The target was PrgN, a replication control protein from Enterococcus. Its binding site combined a loop, a hydrophobic patch and helical surfaces bearing exposed charges.

Target sequence, possibly a single domain: MTINTYVYPHPINVFVIRDLGVSLDRLCELYGFKQSTVASWIHRDRRIESLPVSFIHSLSLASSRSMNTVYSRLLALQDEYDKQLEKNKKKEKERLEDVAEAIPLKETLD

Starting antibody Fv: VH: QVQLQESGPGLVKPSETLSLTCTVSGFSIIYFAWHWVRQAPGKGLEWLGVIYKFGFTQYNTPFTSRLTISVDTSKNQFSLKLSSVTAADTAVYYCARHFDDIMDHWGQGTLVTVSS VL: EIVLTQSPDFQSVTPKEKVTITCRASQSVLSHLHWYQQKPDQSPKLLIKHASTLLSGIPSRFSGSGSGTDFTLTINSLEAEDAATYYCQQVLYTPYTFGQGTKLEIK

Heavy- and light-chain residues are prefixed H: and L:, target residues have no prefix, and numbering is sequential along each chain. Initially, CDR-H3 held the S64–S66 loop and T69, CDR-H2 lay across R18–V22 and L30, and CDR-L3 reached R18, R65, R73 and L77. All structures and binding effects were computed rather than measured.

The first variant, H:D100->T, replaced a CDR-H3 aspartate that paired backbone to backbone with S64, hydrogen-bonded to S66 and T69, and rested against T69. When it was introduced into the starting baseline, predicted binding declined sharply. No reliable pose emerged. Threonine is uncharged and branches next to the backbone, so it probably could not reproduce the carboxylate's hydrogen bonds.

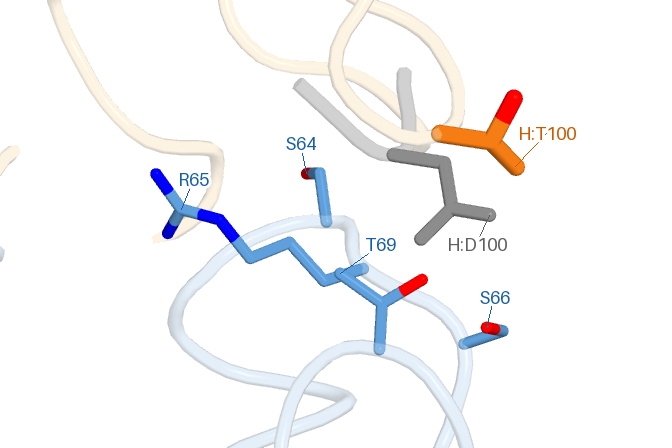
H:D100->T is overlaid on the earlier pose near S64, R65, S66 and T69, with the old side chain gray, the new one orange and target residues blue. The close-ups each come from a single predicted structure, whose polar contacts are dashed; the description keeps to bonds found in a majority of the models.

H:K53->Q/H:D100->Q changed the same aspartate along with a CDR-H2 lysine that only grazed L61 and A62. For this binder, modelled association was disfavored relative to the baseline. Its placement was uncertain. A longer, neutral side chain may have fitted poorly beside S66 and T69, although the two substitutions could not be separated.

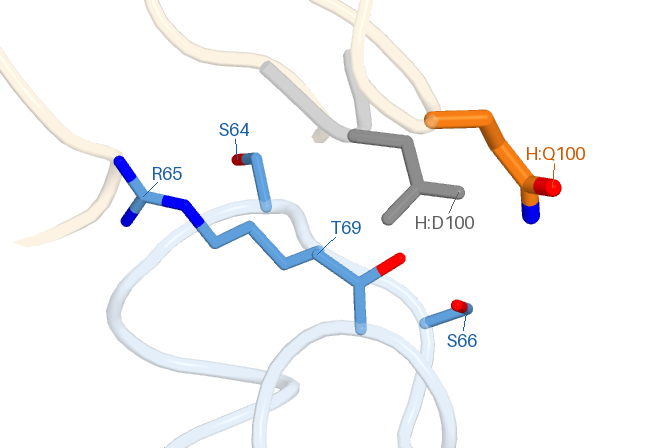
H:D100->Q is overlaid on the earlier pose beside S64–S66 and T69.

In H:F56->R/L:V91->D, the original CDR-H2 phenylalanine lay against V22, R26 and L30, while the CDR-L3 valine hydrogen-bonded to R73 through its backbone. The pair was predicted to be a strongly affinity-reducing change and gave no dependable pose. Arginine may have been unsuited to a hydrophobic patch bordered by R26, and burying an aspartate could also have been costly.

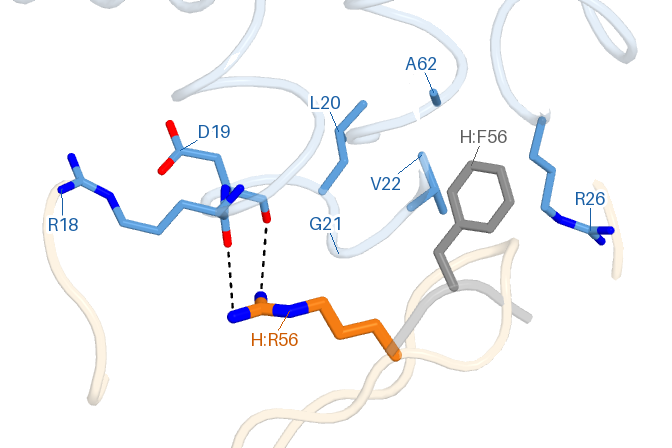
H:F56->R is shown with R18–V22, R26 and A62.

H:K53->P/L:L92->F replaced the lysine near L61 and A62 and a CDR-L3 leucine whose backbone bonded to R73. Following these substitutions, the binder was predicted to bind more strongly, and it became the baseline. L:F92 kept the backbone bond and added packing against R73, while H:P53 made only glancing contact. Nearby, H:F99 gained contact with R65 and S66, though L:V91 lost its bond to R73. The broader aromatic surface, a proline-stiffened CDR-H2, or both may have helped.

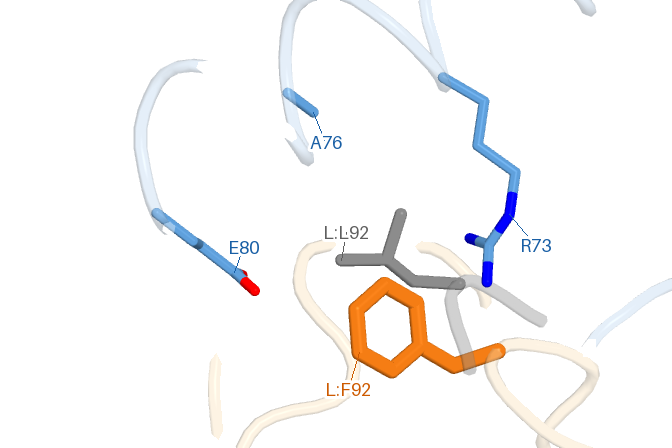
L:L92->F is shown with R73, A76 and E80.

H:F32->Y/H:D100->G altered a CDR-H1 phenylalanine that brushed S64 and the aspartate bonded to S64, S66 and T69. With both introduced into the baseline, computed binding fell steeply. The complex could not be placed with confidence. Glycine removed the carboxylate and probably loosened CDR-H3, but a cost from the tyrosine could not be excluded.

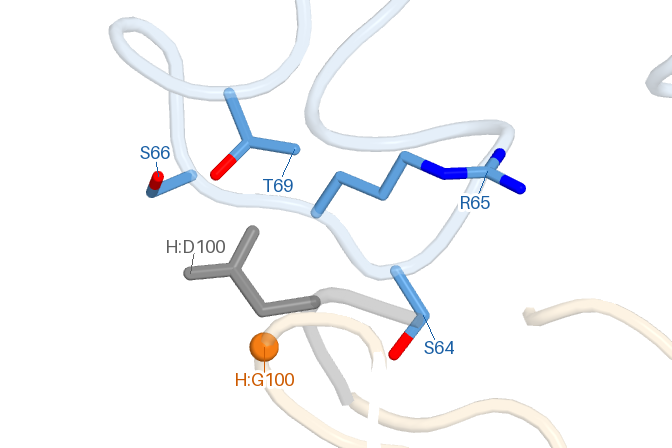
H:D100->G is superimposed on the earlier pose near S64–S66 and T69.

H:F56->Y/H:Q58->R changed the ring lying on V22, R26 and L30 and a CDR-H2 glutamine that bonded to the R18 backbone and touched L20 and G21. Predicted association was less favorable than for the baseline. H:Y56 rested on G21 instead of the former patch, H:R58 scarcely reached R18, and H:Y52 lost contacts with D19 and L20. The added hydroxyl or the long cation near R18 may have unseated this part of the loop.

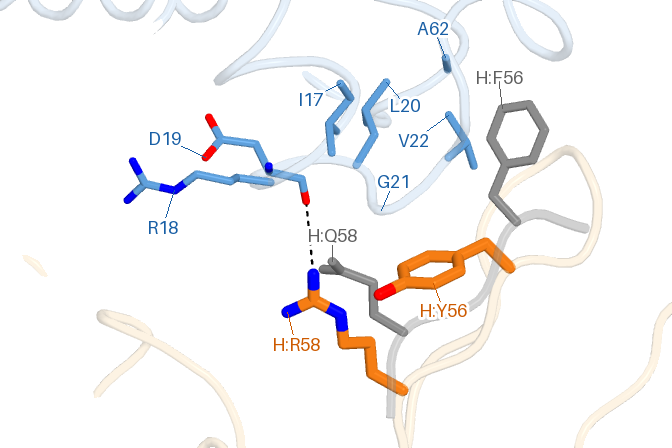
H:F56->Y/H:Q58->R is shown with I17–V22 and A62.

H:F99->Q/L:L30->M replaced a CDR-H3 ring spread over S64, R65 and S66 and a CDR-L1 leucine at the fringe of A76 and E80. In the modelled complex, this was a large affinity-reducing change. H:Q99 only skimmed S64, and L:M30 remained peripheral near A76. Lost aromatic packing or weaker support for CDR-H3 seemed the likelier cause, though neither substitution was tested alone.

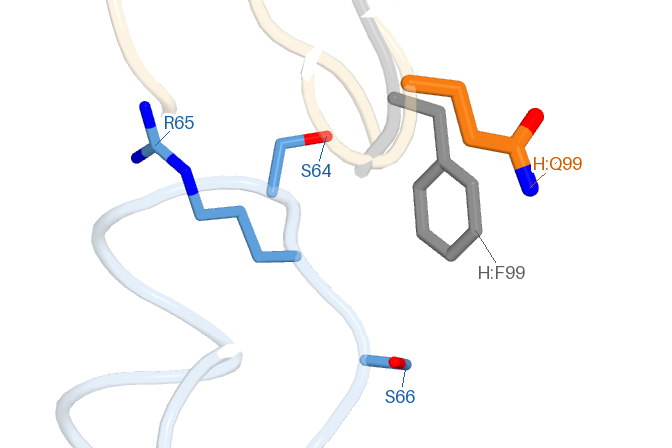
H:F99->Q is shown beside S64, R65 and S66.

H:D100->E lengthened the aspartate that engaged S64, S66 and T69 by one methylene while keeping its charge. Afterward, the binder was expected to bind much more weakly. The glutamate made only faint contact with S64 and S66, and neighboring H:D101 took over the bonding to S66. Negative charge alone was evidently insufficient, suggesting that the site required the short reach of aspartate as well.

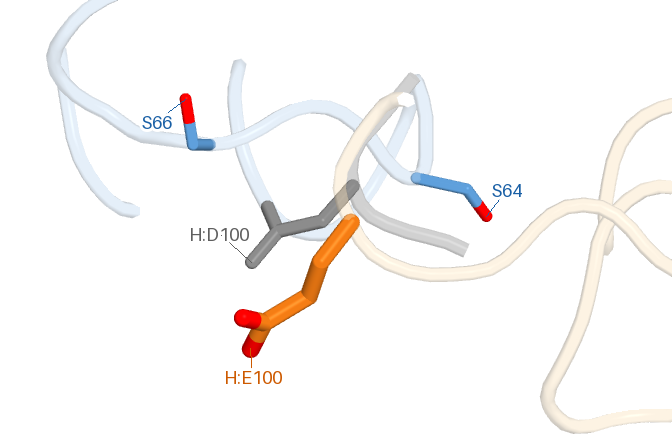
H:D100->E is shown near S64 and S66, with the old binder overlaid on the new pose.

H:Q58->N/L:H32->Y shortened the glutamine contacting R18, L20 and G21 and replaced a CDR-L1 histidine that just reached R73. When the pair was introduced, predicted binding improved greatly, and both substitutions were carried forward. H:N58 bonded to the L20 backbone, and L:Y32 settled against R73. That arginine also gained a salt bridge from H:D101 and recovered its bond to L:V91, while H:F99 lost packing on S64 and R65. Better enclosure of R73 was a plausible explanation, but the asparagine may have contributed too.

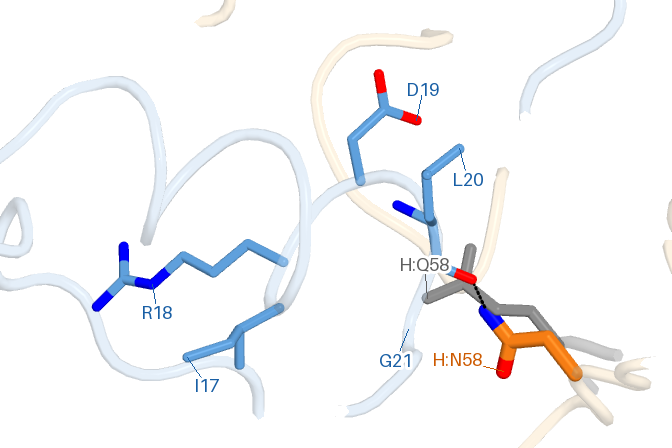
H:Q58->N is shown alongside I17–G21.

H:F99->S/H:D100->H changed the phenylalanine, by then only brushing S64, and the aspartate still bonded to S64, S66 and T69. Computed association was heavily disfavored relative to the baseline. The pose shifted, leaving H:S99 without a lasting contact and H:H100 only marginally near S64, while H:H98 also released S64. This was consistent with a need for aspartate, although removing the adjacent ring may have added to the loss.

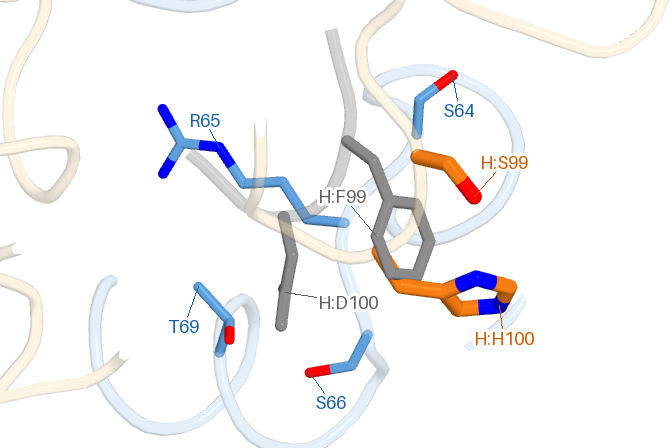
H:F99->S/H:D100->H is shown with S64–S66 and T69.

L:L30->S put a small polar residue in place of the leucine, which in this baseline leaned on E80. It was predicted to be an affinity-enhancing change and joined the baseline. The serine itself hardly touched A76, but H:Y31 gained a backbone bond to S64 and H:Y52 bonded to both the backbone and side chain of D19. Some bonds from H:N58 and L:T94 were lost. Removing hydrophobic bulk beside an acid may have let the Fv settle better, since the serine's own contacts did not explain the gain.

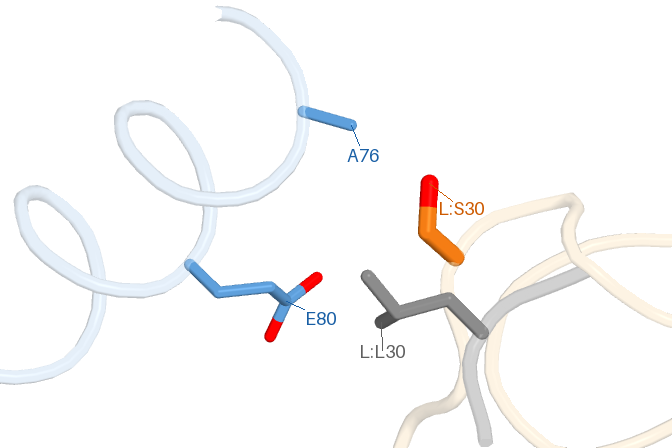
L:L30->S is shown with A76 and E80.

H:Y52->F/L:Y93->M replaced two tyrosines. The one in CDR-H2 bonded to D19 and lay against D19, L20 and S63, and the one in CDR-L3 covered V14, R18 and L77. Following the change, the binder was predicted to bind more weakly. H:F52 kept its packing without the hydrogen bonds, while L:M93 kept its partners and added Y8, which other light-chain residues also reached. The missing H:Y52 hydroxyl was a likely cost, though methionine's flexibility could also have mattered.

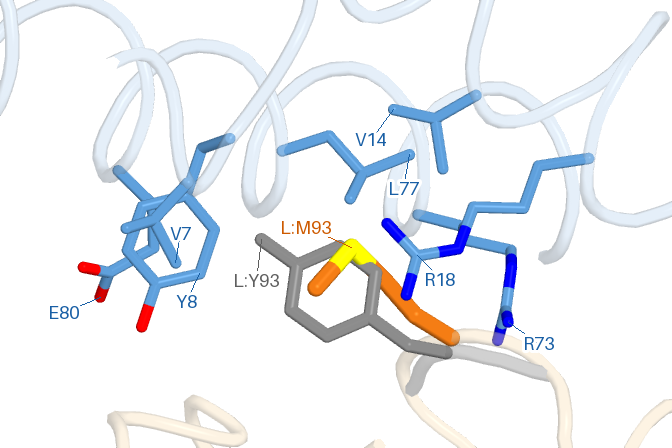
L:Y93->M is shown among target residues including Y8, V14, R18 and L77.

In H:F54->W/L:F92->K, the original CDR-H2 ring touched the target's L30, while the CDR-L3 residue covered A76, L77 and E80 and bonded to R73 through its backbone. On their introduction, modelled binding dropped sharply. H:W54 reached L20, L30 and A62, but the pose moved, L:K92 held no stable contact, and H:Y52 lost its bonds to D19. The larger indole may have displaced the Fv, or lysine may have been a poor replacement for a ring beside R73.

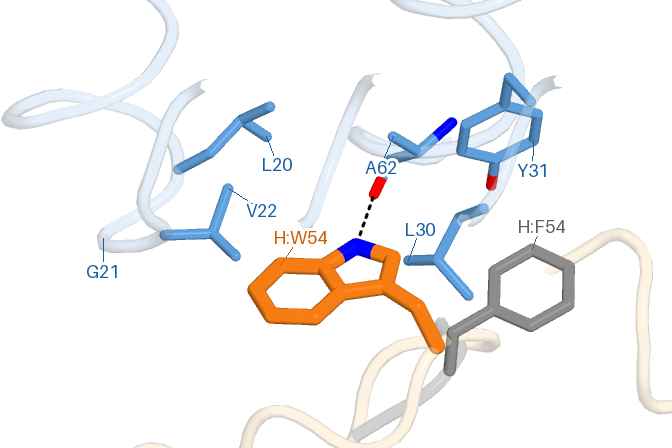
H:F54->W is shown with the target's L20–V22, L30, Y31 and A62.

L:S30->F/L:Y93->F enlarged the serine at the edge of A76 and removed the hydroxyl from the tyrosine covering V14, R18 and L77. Association was predicted to be disfavored relative to the baseline. L:F30 gained packing on A76 and E80, but L:S28 lost its bond to E80, L:Y32 left A76, and L:F93 no longer lay against R18. Crowding within CDR-L1, the lost R18 contact, or both could have been responsible.

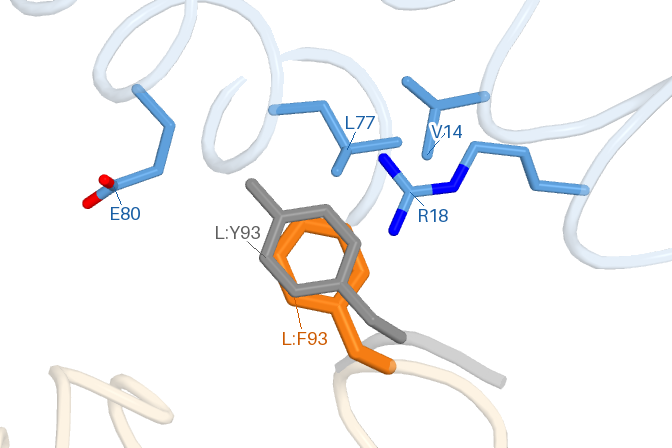
L:Y93->F is shown with V14, R18, L77 and E80.

H:Y52->N placed a short amide where the tyrosine had bonded to D19 and packed against D19, L20 and S63. This was computed to be a strongly affinity-reducing change. Asparagine barely reached those residues, and both the H:D100 backbone bond to S64 and the H:D101 salt bridge to R73 disappeared. The position appeared to need a ring to fill the space and carry a polar group out to D19.

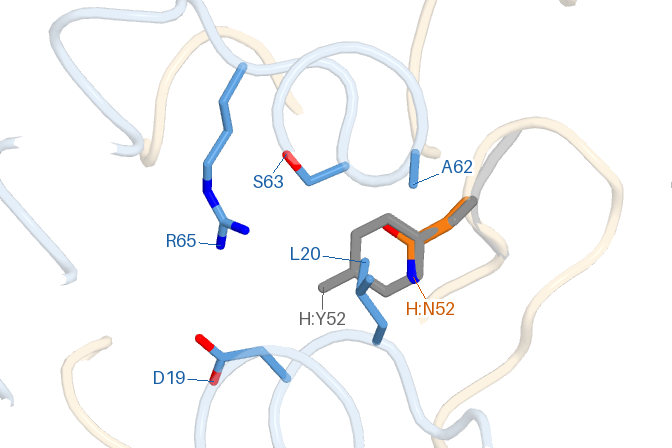
H:Y52->N is shown with D19, L20, A62, S63 and R65.

L:T94->F replaced a CDR-L3 threonine that hydrogen-bonded to R18, including its backbone. With this substitution, the binder was expected to bind far more weakly. The ring lay against D19 without the R18 bonds, while H:Y52 lost its bond to the D19 side chain and H:D100 its backbone bond to S64. A bulky nonpolar group probably disrupted this close polar junction.

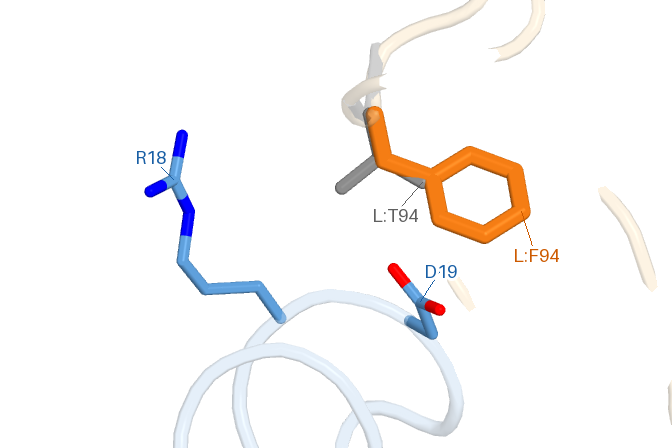
L:T94->F is shown beside R18 and D19.

The best design overall carried H:K53->P/H:Q58->N/L:L30->S/L:H32->Y/L:L92->F. It was predicted to bind far better than the starting Fv, with a confidently modelled interface.

Final sequence: VH: QVQLQESGPGLVKPSETLSLTCTVSGFSIIYFAWHWVRQAPGKGLEWLGVIYPFGFTNYNTPFTSRLTISVDTSKNQFSLKLSSVTAADTAVYYCARHFDDIMDHWGQGTLVTVSS VL: EIVLTQSPDFQSVTPKEKVTITCRASQSVSSYLHWYQQKPDQSPKLLIKHASTLLSGIPSRFSGSGSGTDFTLTINSLEAEDAATYYCQQVFYTPYTFGQGTKLEIK

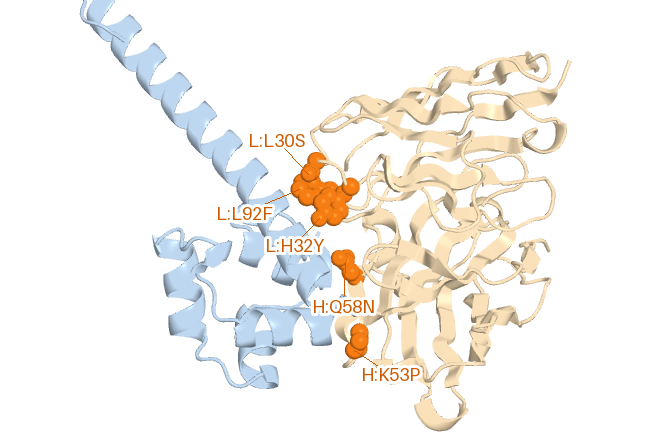
The whole final complex is shown with the target pale blue, the binder pale orange and side chains that differ from the start as orange spheres.

The predictions favored a binder with precisely sized polar anchors. The clearest were aspartate at H:100 for S64, S66 and T69, tyrosine at H:52 for D19, L20 and S63, and threonine at L:94 for R18. Each was supported by an unfavorable single substitution, and even glutamate could not stand in at H:100. H:D101 formed salt bridges with R65 and R73, and L:Y96 bonded to D19 and R65, although neither was varied.

Around these anchors, the favored design used aromatic packing: H:F54 and H:F56 on the patch around the target's L30, L:Y32 and L:F92 along R73–E80, and L:Y93 over V14, R18 and L77. It also kept H:F99 and carried H:P53 and H:N58. All of these preferences rested on paired substitutions, whereas the benefit of a small serine at L:30 was seen alone. The predictions argued against bulk at L:30 or L:94, any tested replacement of H:D100 or H:Y52 and, more tentatively, exchanging interface rings for charged or polar side chains.